Engineer: A tryptophan flanked by tyrosines marks this site on a bacterial DUF427 domain-containing protein, and the binder is a nanobody.

Target sequence: MSKPRLQPGPDHPITITPTGGRVTVTAGGTVVADTANALTLQEASYPPVQYIPLADVDRSLLTRSDKQTYCPYKGDAGYYSLPGAADAVWEYTDPYDAVAGIRGHVAFYPDKVELRIADRTAAG

Starting nanobody: EVQLVESGGGLVQPGRSLTLSCAASGFTVSDFFMGWYRQAPGKQRELVAAIYRSYIEYADSVKGRFTISRDNAKNSIYLQMNSLRPEDTALYYCAALDHYLPDEYWGQGTQVTVSS

Co-folded model of the target and the binder:
Amino acid sequence: MSKPRLQPGPDHPITITPTGGRVTVTAGGTVVADTANALTLQEASYPPVQYIPLADVDRSLLTRSDKQTYCPYKGDAGYYSLPGAADAVWEYTDPYDAVAGIRGHVAFYPDKVELRIADRTAAG
Amino acid sequence: EVQLVESGGGLVQPGRSLTLSCAASGFTVSDFFMGWYRQAPGKQRELVAAIYRSYIEYADSVKGRFTISRDNAKNSIYLQMNSLRPEDTALYYCAALDHYLPDEYWGQGTQVTVSS
Repeated sequence: MSKPRLQPGPDHPITITPTGGRVTVTAGGTVVADTANALTLQEASYPPVQYIPLADVDRSLLTRSDKQTYCPYKGDAGYYSLPGAADAVWEYTDPYDAVAGIRGHVAFYPDKVELRIADRTAAG
Repeated sequence: EVQLVESGGGLVQPGRSLTLSCAASGFTVSDFFMGWYRQAPGKQRELVAAIYRSYIEYADSVKGRFTISRDNAKNSIYLQMNSLRPEDTALYYCAALDHYLPDEYWGQGTQVTVSS
């Protein structure tokens, strides 16, 4: 299958910046991740996405999935499942250069987990 | 529920034209990288044409003969196929790639057969 590749630009900007506050992910009342090192990926007009260092995720809760998807801006995504939530976690393990900062990070589908971000100015 | 429904396939003689349609529901086509793909028997699925905002791409084998278009009001994409050849015979799929919350959506396909 041909894999089209696009570069971010004025028509489709992508930025990655430190979130700057505490990010907590829970699923079914269980803490999946709790980190001060999350990245915020802002893409075009979409809501921001939190990318959490895989090292800050409770790896005992992750089951690797055979699911794969492709993003023309980011590359191939692989997946993990959480207990009771199939394919709830994605990872770009070899991201394209324009989004290289998300390497080693995972993100979560908002309808499959509860993600909370402490306000950076109120996170004291 | 996301759905992609292709239509417009059929049996046609070489040199004739067909228009394929793909009606989308559950998402807005202008937000997604949209494409037409095809798979002939015994071959791998290949990209035919893609559209995203101002980006349009065609496979070399169809340039000048096929045109992709998008109608945002009908939430649909189209493939105008002119000067059809026997080698265009394939099952044609509409696909949508979600680059925000990553996923891929595929239709069931519509058969195009170009034969005398």

Analyst: That tryptophan is the target's W90, which meets the nanobody's CDR3 loop. Every structure and outcome here is computed, not measured. Numbering runs sequentially along each chain, without an antibody scheme, and each variant is compared with the parent, the best design so far.

Engineer: What does L101→F do in CDR3?

Analyst: It comes out behind in the prediction. Like leucine, phenylalanine lies against the target's W90, Y109 and P110, but the binder's P102 loses its backbone hydrogen bond to Y109. The larger side chain may nudge the loop.

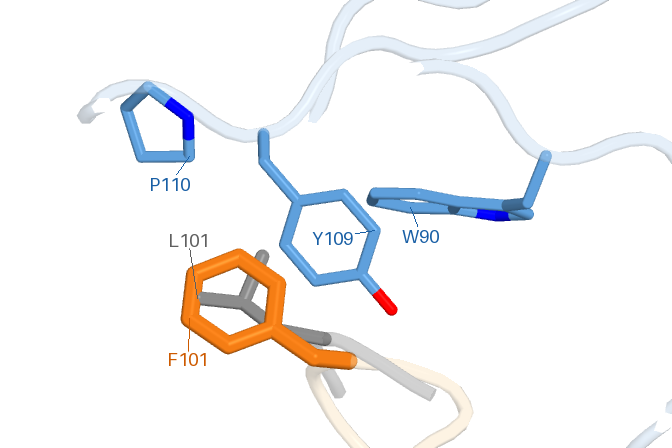
L101→F, with the old side chain gray, the new one orange, and target residues W90, Y109 and P110 blue. In every panel, a dashed line is a polar contact in that particular model; the text counts only contacts that most of the models share.

Engineer: And S54→R, in CDR2?

Analyst: The prediction is about level, so serine stays. Arginine turns a glancing contact with the target's D11 into a salt bridge, while the binder's R53 loses its hydrogen bond to that residue's backbone. The changes may cancel.

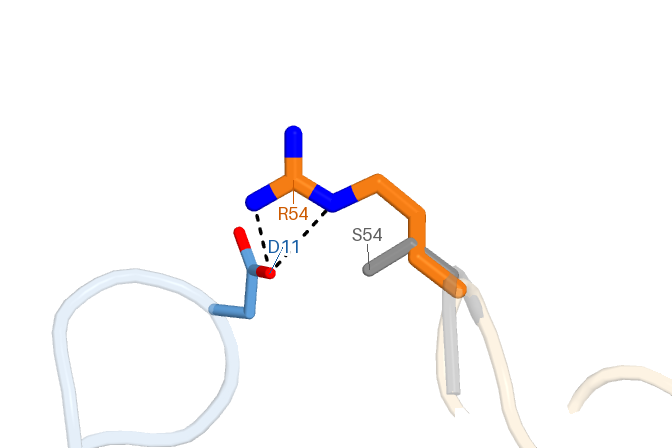
S54→R beside target D11.

Engineer: How does P102→L fare in CDR3?

Analyst: It comes out far behind. Proline rests against the target's W90 and Y92, its backbone hydrogen-bonding to Y79 and Y109. The leucine variant cannot be placed reliably, so I can only infer that this aromatic pocket suits a compact, rigid ring.

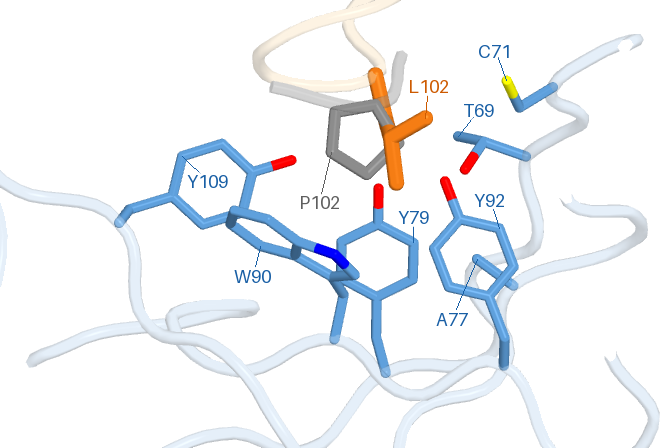
P102→L among target Y79, W90, Y92 and Y109.

Engineer: What about H99→T, in the same loop?

Analyst: This variant comes out ahead and becomes the parent. Threonine keeps histidine's contacts with the target's C71 and Y73 and the backbone bond to K74. It leaves target H12 and hydrogen-bonds to Y46, which histidine only leaned against. A smaller polar group seems to fit here.

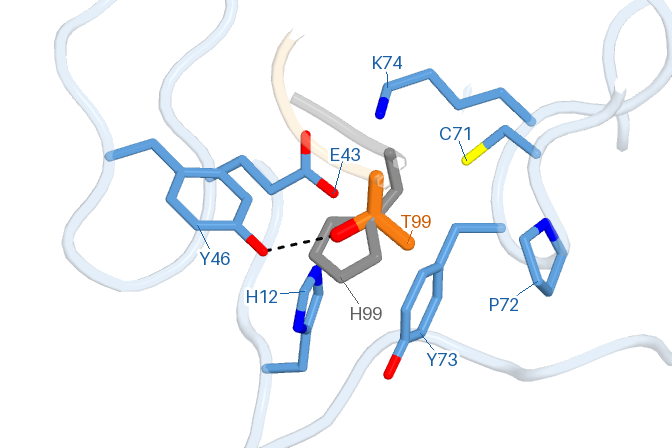
H99→T with target H12, Y46, C71, Y73 and K74.

Engineer: What happens with L101→R?

Analyst: The prediction puts it behind. Arginine still reaches the target's W90 and Y109 but loses P110. A long, charged side chain probably matches this nonpolar patch less well than leucine.

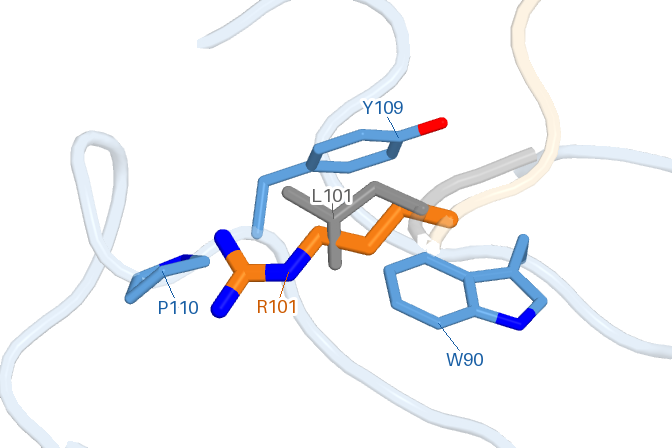
L101→R near target W90, Y109 and P110.

Engineer: And Y100→P together with P102→S?

Analyst: The pair comes out far behind. Position 100 keeps the target's Y46 but gives up P47 and V49, and binder L101 loses target W90. Serine adds hydrogen bonds to the target's T69, Y79 and Y92, which apparently cannot offset the lost packing. Neither substitution can be blamed alone.

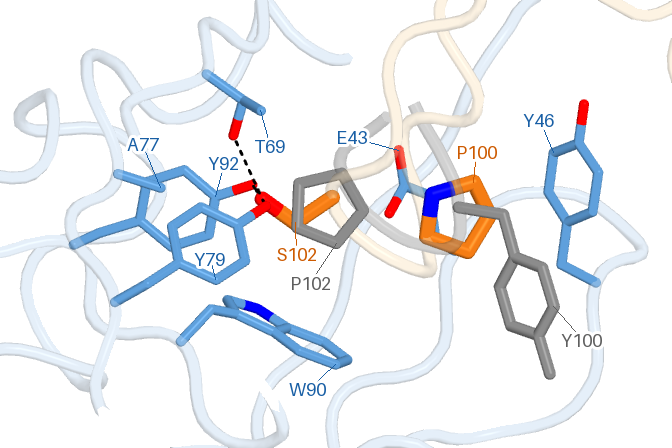
Y100→P and P102→S with target Y46, T69, Y79, W90 and Y92.

Engineer: In CDR1, what does F33→M do?

Analyst: It roughly ties with the parent and is not kept. Methionine covers the target's P4, L6 and P72 as phenylalanine does, suggesting that this hydrophobic patch does not require an aromatic ring.

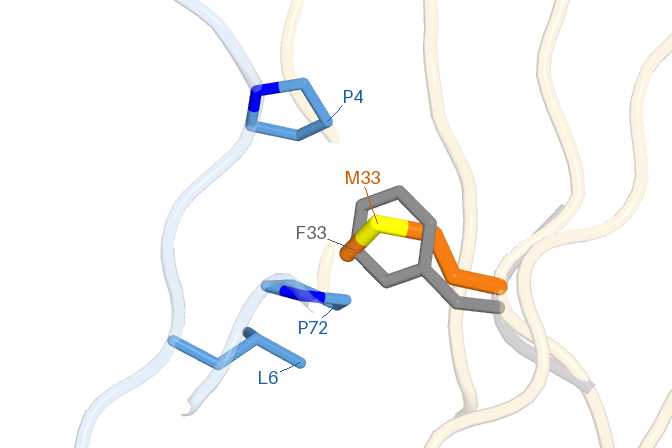
F33→M beside target P4, L6 and P72.

Engineer: How about Y52→F, in CDR2?

Analyst: That comes out far ahead in the prediction and is carried forward. Removing the hydroxyl replaces a hydrogen bond to the target's H12 with ring packing, while contact with target Y73 remains. The binder's R53 now hydrogen-bonds to H12, so the hydroxyl may have obstructed a better arrangement.

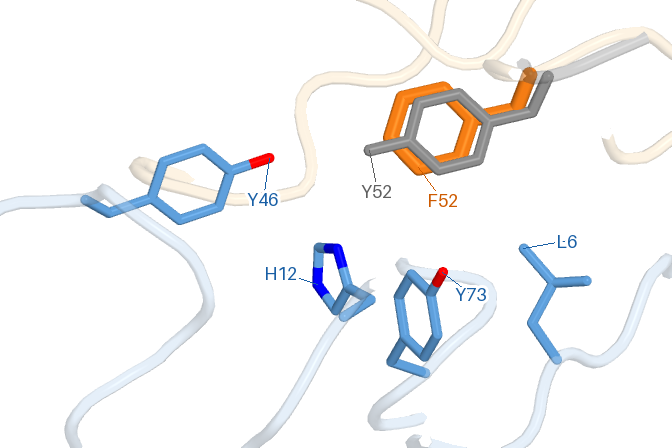
Y52→F with target L6, H12, Y46 and Y73.

Engineer: And nearby, Y55→D?

Analyst: Little changes in the prediction, and the parent stays. Aspartate still touches the target's L6, but sits near the like-charged D11, whose backbone bond to binder R53 disappears. The contacts don't explain why this is tolerated.

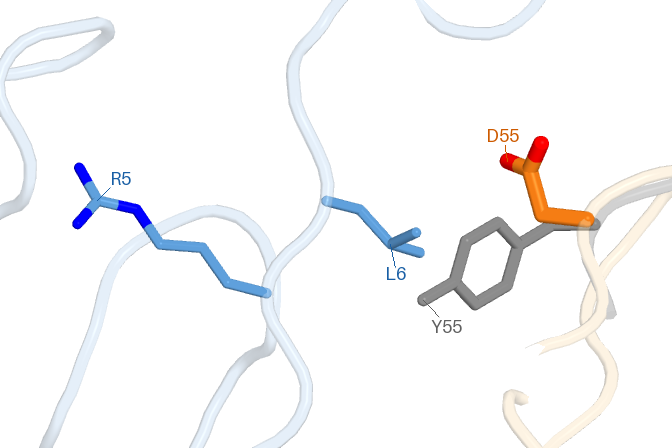
Y55→D beside target R5 and L6.

Engineer: Back in CDR3, what about D103→Y?

Analyst: It comes out behind. In this parent, aspartate only grazes the target's K67, T69 and Y109. Tyrosine settles against Y109, while binder P102 trades packing with target Y92 for Y109. Losing a small, charged group may cost more than the added contact returns.

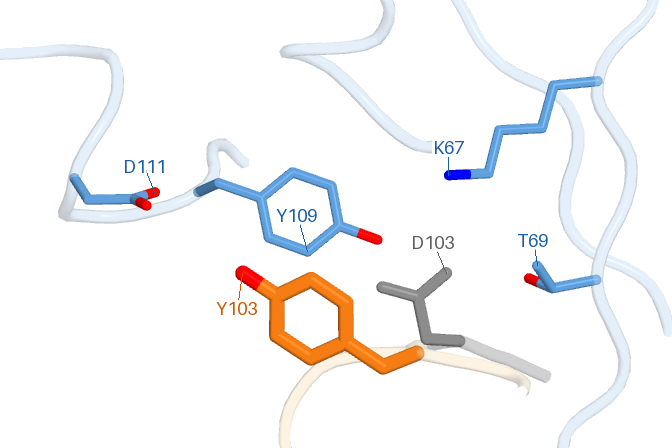
D103→Y near target K67, T69, Y109 and D111.

Engineer: What do F33→V and Y55→H do together?

Analyst: They come out ahead, and both enter the parent. Valine keeps the target's P72 but releases P4 and L6, which the binder's A50 and F52 respectively pick up. Histidine touches L6 as tyrosine does. Smaller side chains may let their neighbours approach, though neither substitution earns separate credit.

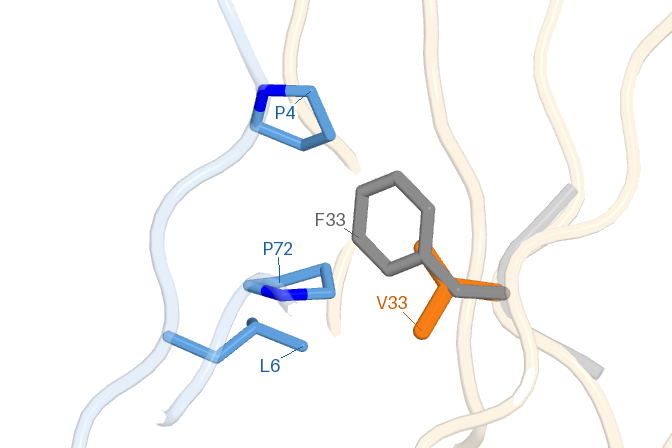
F33→V with target P4, L6 and P72.

Engineer: How does S54→K fare?

Analyst: It comes out about even, so serine remains. Serine merely brushes the target's D11, and lysine finds no lasting partner. As with arginine, a positive charge here seems to add little.

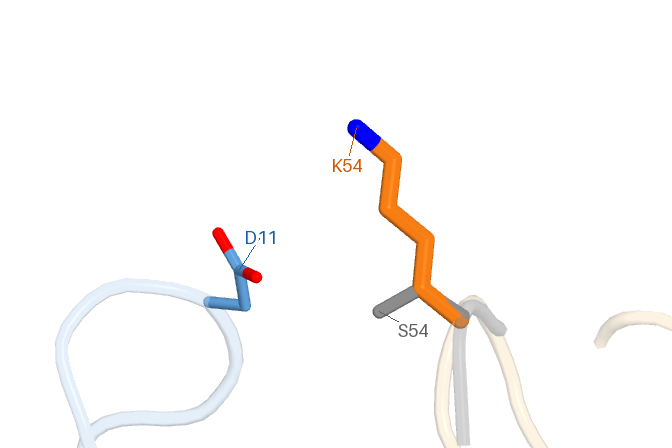
S54→K near target D11.

Engineer: And D103→L?

Analyst: Leucine comes out behind. In the current parent, aspartate lies against the target's Y109 and hydrogen-bonds to it. Leucine hardly reaches that residue, and its side chain cannot form the bond, which may explain the setback.

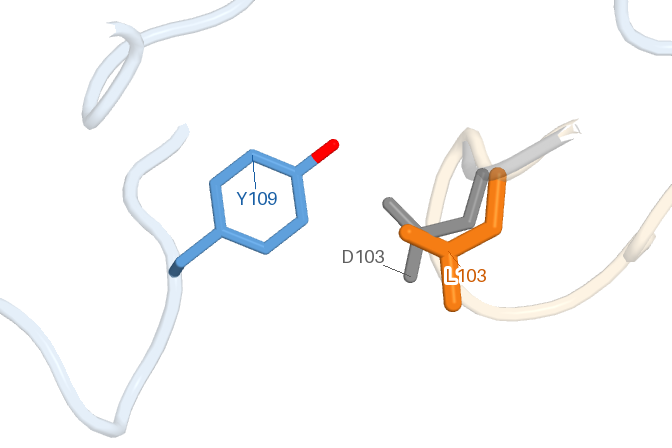
D103→L beside target Y109.

Engineer: What does V33→K do?

Analyst: The prediction puts it far behind. Valine sits against the target's P72, whereas the lysine variant has no trustworthy modelled arrangement. Since phenylalanine, methionine and valine are all accommodated, burying a charge is the likely problem.

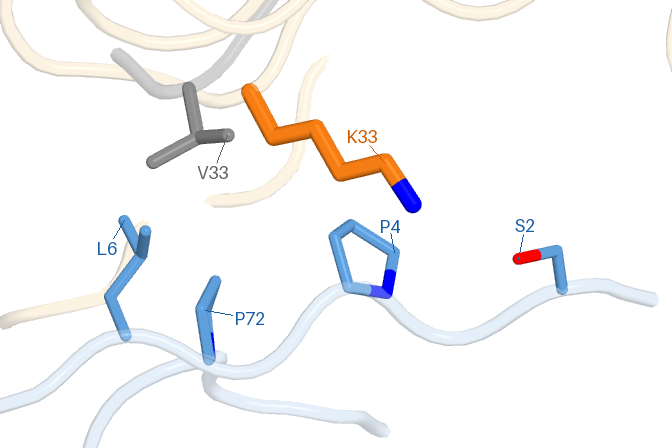
V33→K with target S2, P4, L6 and P72.

Engineer: What about R53→Y, in CDR2?

Analyst: The two are about level, and arginine stays. Tyrosine keeps both packing and hydrogen bonding with the target's H12, and rests against D11 instead of bonding to its backbone. Engaging H12 may matter more than the charge.

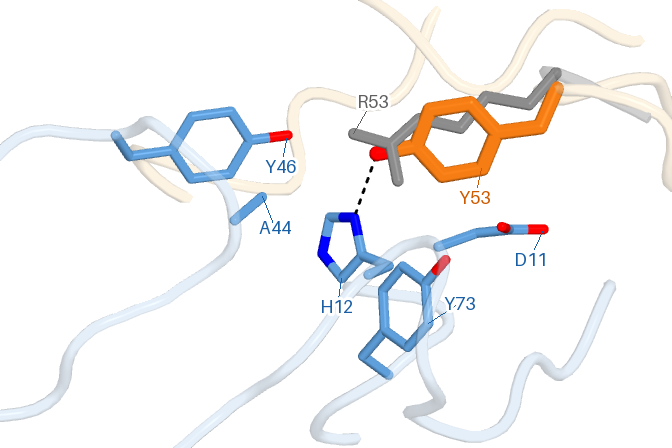
R53→Y near target D11 and H12.

Engineer: And L101→H?

Analyst: It is roughly a draw, so leucine is retained. Histidine keeps the target's W90, Y109 and P110, with some contacts reshuffled elsewhere. Being more compact than phenylalanine or arginine may be why it is tolerated.

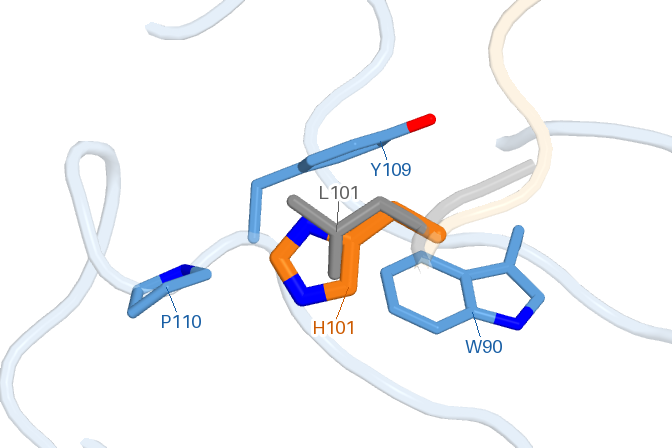
L101→H with target W90, Y109 and P110.

Engineer: How does D103→V compare?

Analyst: It comes out behind the parent. Valine loses aspartate's hydrogen bond to the target's Y109 and makes no consistent contact. Together with tyrosine and leucine, it suggests a preference for a small polar or acidic residue here.

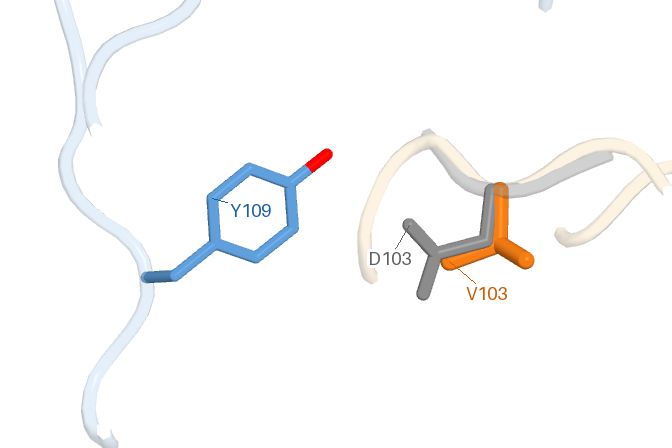
D103→V beside target Y109.

Engineer: What about F52→Y combined with T99→S?

Analyst: That variant comes out behind. The restored tyrosine hydroxyl bonds to the target's H12, and binder R53 loses hold of H12. Serine keeps the backbone bond to target K74, but bonds to E43 instead of Y46 and loses C71 and Y73, perhaps for want of threonine's methyl group. Either substitution could contribute.

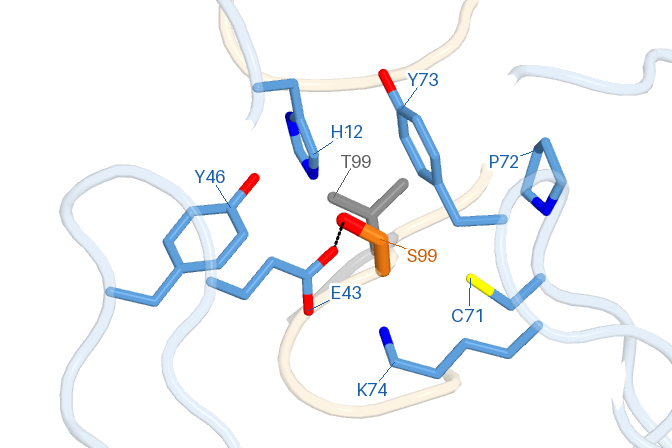
T99→S with target E43, Y46, C71, Y73 and K74.

Engineer: Which design is best overall?

Analyst: The one carrying F33→V, Y52→F, Y55→H and H99→T. It comes out far ahead of the start, with a confidently predicted interface.

Its sequence: EVQLVESGGGLVQPGRSLTLSCAASGFTVSDFVMGWYRQAPGKQRELVAAIFRSHIEYADSVKGRFTISRDNAKNSIYLQMNSLRPEDTALYYCAALDTYLPDEYWGQGTQVTVSS

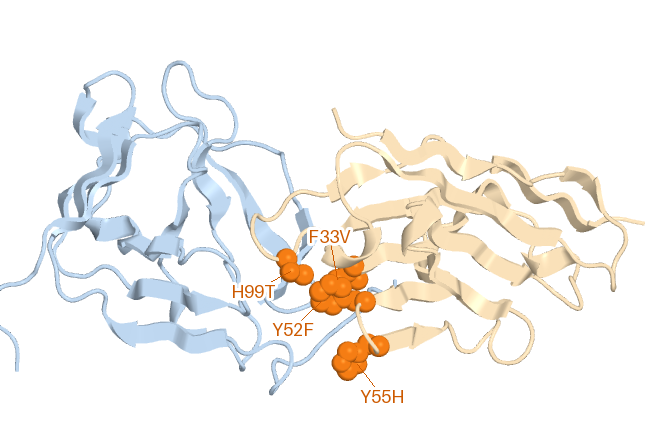
The whole final complex, with the target pale blue, the binder pale orange and the substituted side chains as orange spheres.

Engineer: So what does this target want from a binder?

Analyst: The predictions favor a CDR3 fitted closely to the target's aromatic residues. Binder T99 bonds to target Y46 and K74, and binder Y100 covers target Y46, P47 and V49. Against target W90, they favor a medium-sized residue at 101 and proline at 102. Binder D103 bonds to target Y109, while binder E104, never varied, bonds to the backbone of target Y70.

In the other loops, they favor a nonpolar residue at 33 against target P72, phenylalanine at 52 against target L6, H12 and Y73, and a hydrogen-bonding partner for H12 at 53. Binder positions 54 and 55 look tolerant. The predictions argue against lysine at 33, tyrosine at 52, larger residues at 101, replacing proline at 102, and hydrophobic or aromatic residues at 103.